Engineer: The target is an HTH HARE-type domain-containing protein from Actinomycetes, possibly just one domain of it, and the binder is a helical minibinder of 86 residues.

Target sequence: MRIKDPEYPAAVEAAVGILRERARQGRTITYGELSAELAAQGFDSVPPYRGIMTYLLKDVCLHRNEDGRAPMLSAIVVNKASREPSEQFSSLARSLPFSRPADWSWRDEQQRVFAQHREG

Starting binder sequence: MSERERRRERAREENRALRREQRRLFEKLEREPSEETIREIKRELYRGPYAAQAPAVFRDLLVAFVKYYPAPKRVREALERLARGQ

Where does the binder sit?

Analyst: It covers the target's N-terminal stretch, around R2 to E7, and a helix end and loop from A40 to D44, using mainly its own first and third helices. Every structure and every effect on binding described here comes from computation, not experiment.

Engineer: Each trial alters the reference, meaning the best binder so far. The first is Y68F in helix 3, where the tyrosine lies against the target's I3 and K4. What does it do to binding?

Analyst: Predicted binding is essentially unchanged, so the reference stays. Phenylalanine touches the same residues, suggesting that the hydroxyl is dispensable. Elsewhere, the binder's Q22 gains a hydrogen bond to the target's P6 backbone and its D60 meets the target's P9, while its E30 salt bridges and Y69 hydrogen bond disappear.

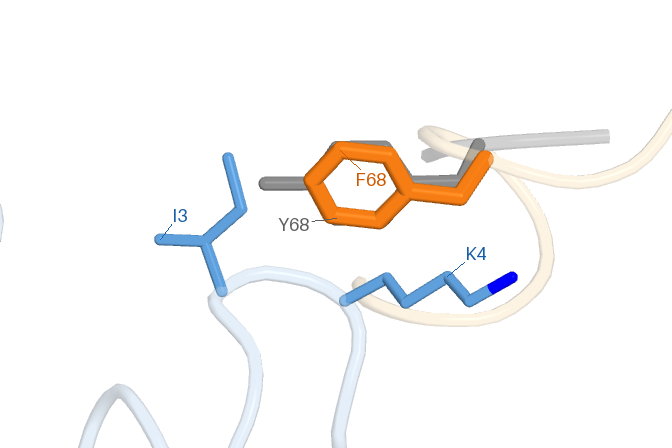
Y68F beside the target's I3 and K4, with the old side chain gray, the new one orange and target residues blue. Only one of the repeated predictions is pictured each time, with dashes for its possible hydrogen bonds; the discussion ignores those that don't recur across predictions.

Engineer: D60, in helix 3, only grazes the target's P6. Is D60M deleterious?

Analyst: Yes, it is predicted to be. The variant cannot be placed reliably on the target, and so faint an original contact does little to explain why.

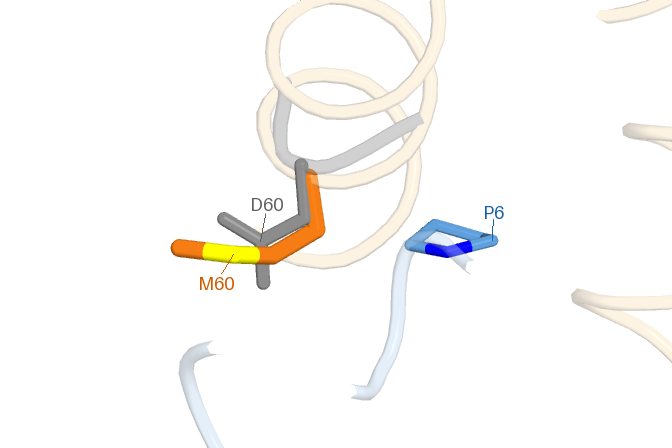
D60M overlaid on the reference pose, with the target's P6.

Engineer: E30, in helix 1, forms salt bridges with the target's R2 and K4. Should E30Y be considered a downgrade?

Analyst: Yes, a predicted downgrade, with no dependable binding pose. Tyrosine removes a negative charge facing a basic patch, which may matter. However, those bridges vanish harmlessly with Y68F, so the bulky ring could also be responsible.

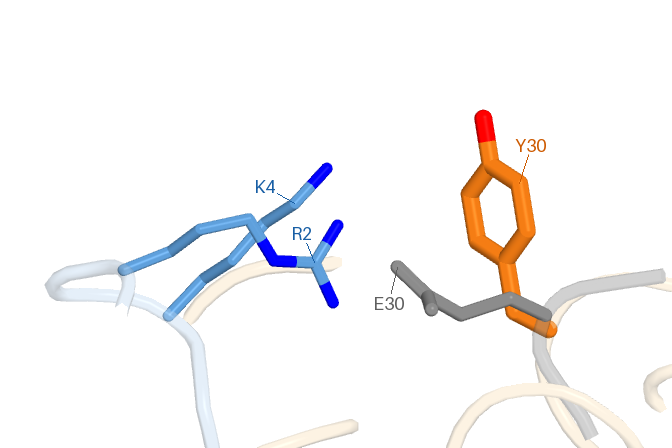
E30Y overlaid on the reference pose, with the target's R2 and K4.

Engineer: R19, also in helix 1, rests against the target's F43. How does R19T fare?

Analyst: It fares worse in the prediction, and its placement is uncertain. Threonine probably cannot reach as far as arginine's long chain, and its branched shape suits a helix less well.

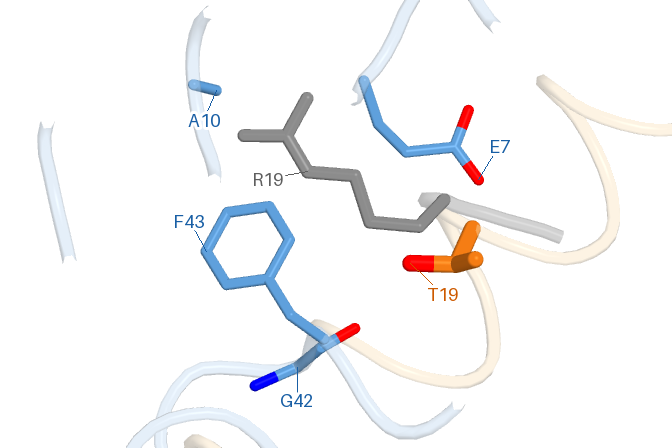
R19T overlaid on the reference pose, with the target's E7, A10, G42 and F43.

Engineer: Y68I replaces the tyrosine that touches the target's I3 and K4. What is the consequence for binding?

Analyst: Binding is expected to weaken, and no clear pose emerges. Since phenylalanine is tolerated, the position seems to need a flat aromatic ring, which a shorter, branched hydrophobic side chain cannot imitate.

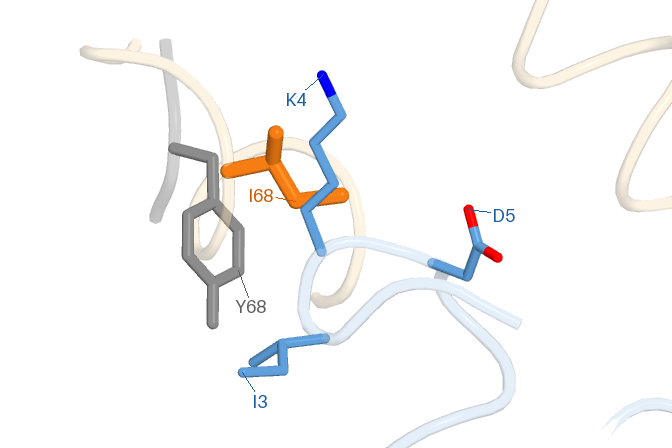
Y68I overlaid on the reference pose, with the target's I3, K4 and D5.

Engineer: The binder's R4, early in helix 1, has no lasting contact with the target. Is R4E harmful?

Analyst: No, it is computed to be neutral and is not kept. Glutamate also stays clear of the target. The binder's N15 and D60 gain contacts with the target's Q41 and P9, respectively, while the E30 salt bridges and Y69 hydrogen bond again drop out at no net cost.

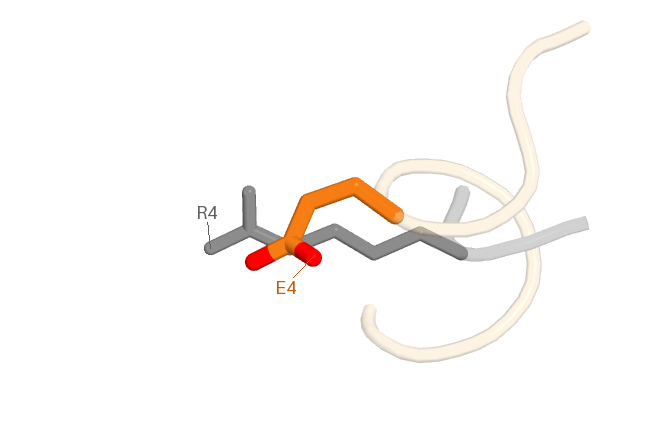
R4E, with no target residue near enough to draw.

Engineer: R12, in helix 1, leans on the target's A40. Is R12W a step down?

Analyst: No, it is a predicted upgrade and becomes the reference. Tryptophan covers the target's A40 and Q41. The binder's N15 now meets the target's F43, and its R16 hydrogen bonds to the target's A40 backbone, although the E30 bridges and Y69 hydrogen bond are lost. The broad ring may help seat this end of the helix.

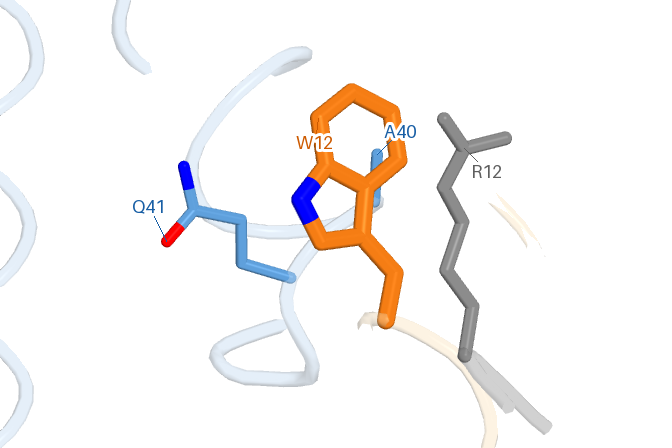
R12W with the target's A40 and Q41.

Engineer: L61, in helix 3, just brushes the target's P6. How does L61H compare with the new reference?

Analyst: It is predicted to fare far worse, with no trustworthy pose. That light contact hardly explains so large a loss. Leucine may support the packing of the binder's own helices, where a polar histidine would fit poorly.

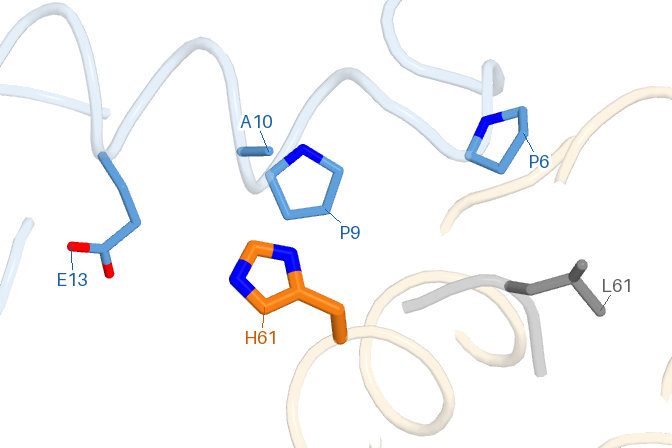
L61H overlaid on the reference pose, with the target's P6, P9, A10 and E13.

Engineer: Next is N15S+Y68F. In helix 1, N15 hydrogen bonds to the target's Q41 backbone and touches its F43, while Y68 lies against the target's I3 and K4. What happens to binding?

Analyst: Modelled binding becomes much weaker, and the pose is unresolved. Y68F alone is neutral in the starting binder, so suspicion falls on N15S, though it is not tested separately. Serine may be too short to reach the backbone as asparagine does.

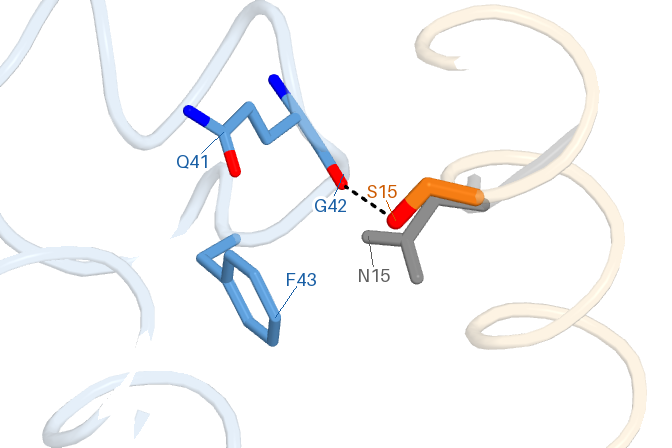
The N15S substitution with the target's Q41, G42 and F43.

Engineer: W12 covers the target's A40 and Q41, while R16, one turn along, bonds to the target's A40 backbone and touches its G42. Is W12L+R16G deleterious?

Analyst: Yes, severely so in the prediction, leaving no credible pose. Leucine offers less surface than tryptophan, and glycine both removes the arginine side chain and tends to destabilize helices. Either or both could be responsible.

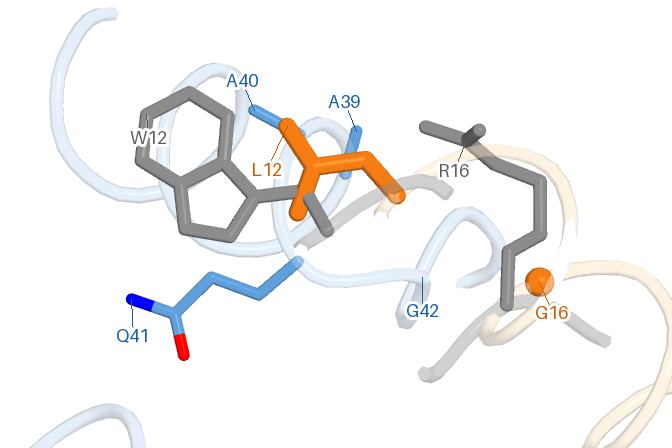
W12L+R16G with the target's A39, A40, Q41 and G42.

Engineer: In helix 3, A64 touches the target's P6, and Y68 its I3 and K4. Should A64V+Y68F count as a downgrade?

Analyst: No, it is a predicted upgrade, and both substitutions enter the reference. V64 reaches the target's K4, D5, P6 and P9, while F68 keeps the tyrosine's contacts. The binder's Y69 gains a hydrogen bond to the target's K4 backbone, though its N15 loses the F43 contact and its R16 the A40 bond. Valine plausibly fills space that alanine leaves beside the prolines, but it is not tested without F68.

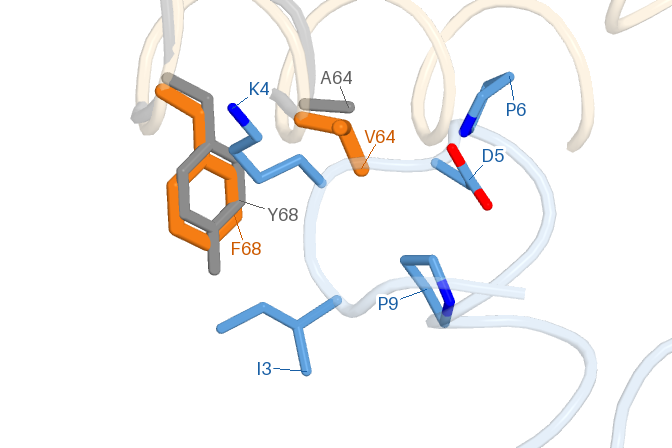
A64V+Y68F with the target's I3, K4, D5, P6 and P9.

Engineer: In this reference, W12 touches only the target's A40. How does W12R, restoring the original residue, fare?

Analyst: It fares better by prediction and becomes the reference. Arginine also rests on the target's A40, so the contacts do not explain the gain. Tryptophan's earlier advantage seems to depend on its surroundings and may lapse once helix 3 fits more closely.

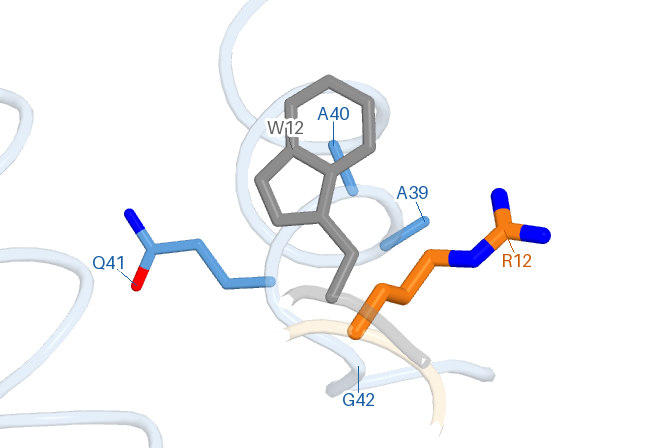
W12R with the target's A39, A40, Q41 and G42.

Engineer: The binder's E13, in helix 1, makes no persistent contact with the target. What effect does E13R have?

Analyst: Essentially none on computed binding, so it is left out. Arginine does not engage the target either, which probably explains why the charge reversal is tolerated.

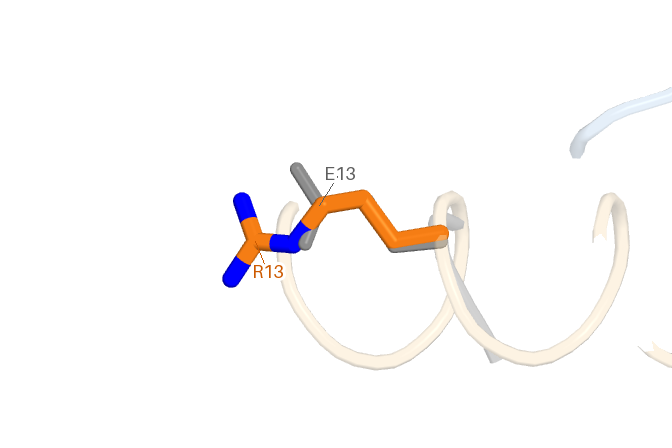
E13R, with no target residue close enough to show.

Engineer: Neither the binder's R4 nor its Y46, in helix 2, holds a contact with the target. Is R4E+Y46D detrimental?

Analyst: No, it is predicted to be neutral, and the reference stands. Both acidic replacements remain off the interface.

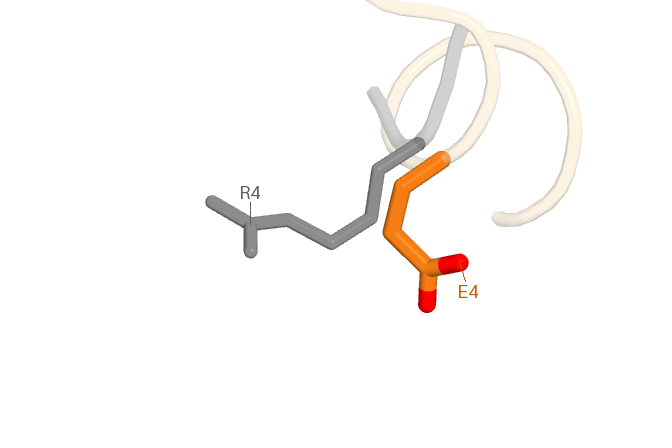
The R4E substitution of this pair, with no target residue in drawing range.

Engineer: The binder's F58, in helix 3, also lacks a stable contact with the target. Is F58Y a downgrade?

Analyst: No, it is essentially a lateral move in the prediction and is not adopted. Tyrosine forms no lasting target contact, and the binder seems able to accommodate the added hydroxyl.

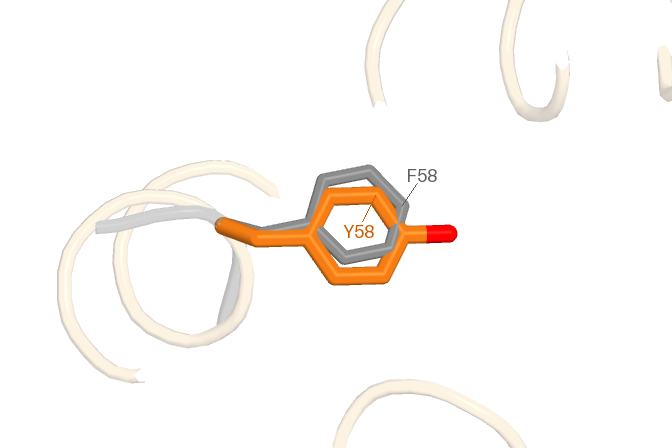
F58Y, with no target residue near enough to appear.

Engineer: The binder's Q53, in helix 3, has no regular partner on the target. How does Q53E fare?

Analyst: About equally, as modelled, so the reference is unchanged. Glutamate is similar in size, and its charge finds no steady partner on the target.

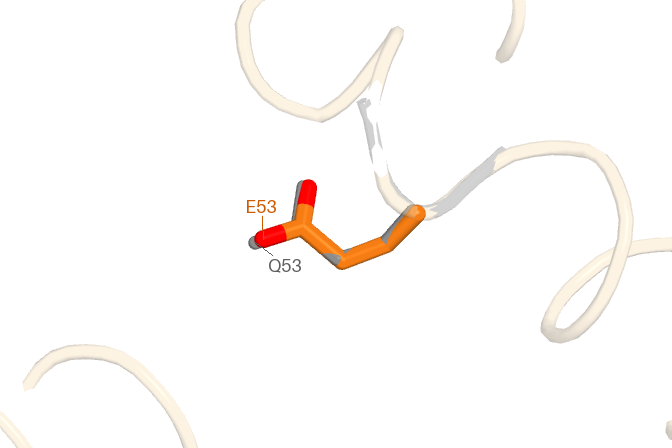
Q53E, with no target residue close enough to draw.

Engineer: The binder's R4 is still off the interface. What does R4E alone do to binding in the present reference?

Analyst: Predicted binding is again about the same, and R4 stays. Glutamate makes no sustained target contact, consistent with a position indifferent to the sign of its charge.

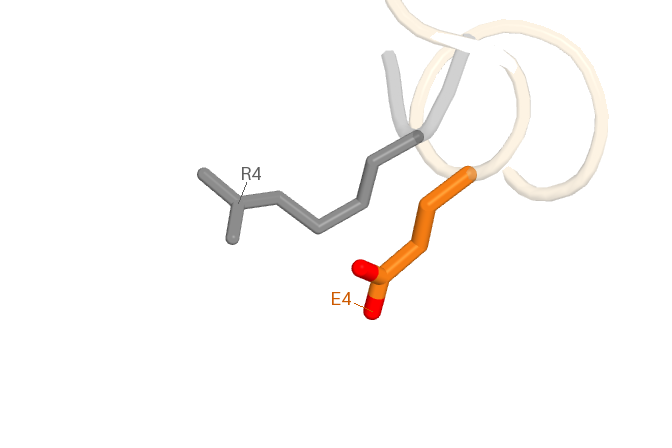
R4E on its own, with no target residue within drawing distance.

Engineer: Y46D+F58Y combines substitutions at two binder positions without steady target contacts. Is it deleterious?

Analyst: Yes, the predicted loss is large, and the binder has no reliable placement. Interface contacts do not account for this. F58Y is tolerated alone, and Y46D alongside R4E, so perhaps making both aromatic positions more polar at once unsettles the binder's fold.

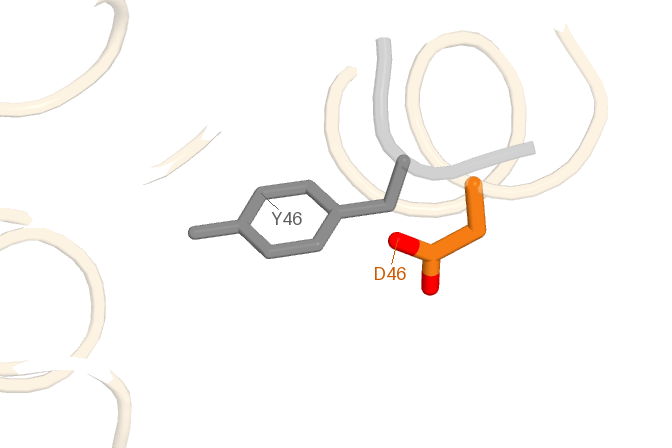
The Y46D substitution of this pair, with no target residue near enough to show.

Engineer: Which design is best overall?

Analyst: The reference reached with W12R, which differs from the start only by A64V+Y68F. Its predicted binding is far better than the starting binder's, and its interface is modelled with confidence.

Final binder sequence: MSERERRRERAREENRALRREQRRLFEKLEREPSEETIREIKRELYRGPYAAQAPAVFRDLLVVFVKFYPAPKRVREALERLARGQ

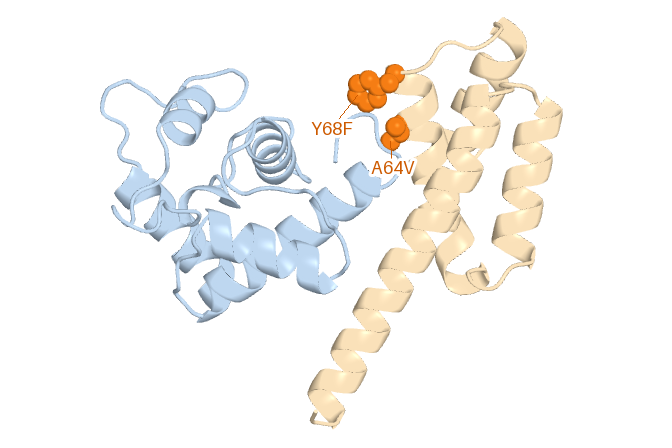
The whole final complex, with the target pale blue, the binder pale orange and side chains that differ from the start as orange spheres.

Engineer: What does this target want from a binder?

Analyst: The predictions favor close, largely nonpolar packing along the target's N-terminal stretch. That means a compact hydrophobic valine at binder position 64 against the target's K4 to P6 and P9, and an aromatic ring at 68 over its I3 and K4. The binder's F26 and Q22 cover the target's P6, and its Y69 and Q22 bond to the target's backbone.

Along the rest of helix 1, they favor polar side chains with enough reach. The binder's N15 bonds to the target's Q41 backbone, its R16 pairs with the target's D44, and its R23 with the target's D5 and E7, despite lying near the target's positive R2. The binder's R19 rests against the target's E7, and arginine at 12, on the target's A40, is preferred to tryptophan once V64 and F68 are present.

The predictions disfavor isoleucine at binder position 68, threonine at 19, tyrosine at 30, methionine at 60 and histidine at 61, as well as the pairs N15S+Y68F, W12L+R16G and Y46D+F58Y. Charge changes at 4, 13 and 53 make little predicted difference, but substitutions tolerated separately can be costly together, even away from the interface.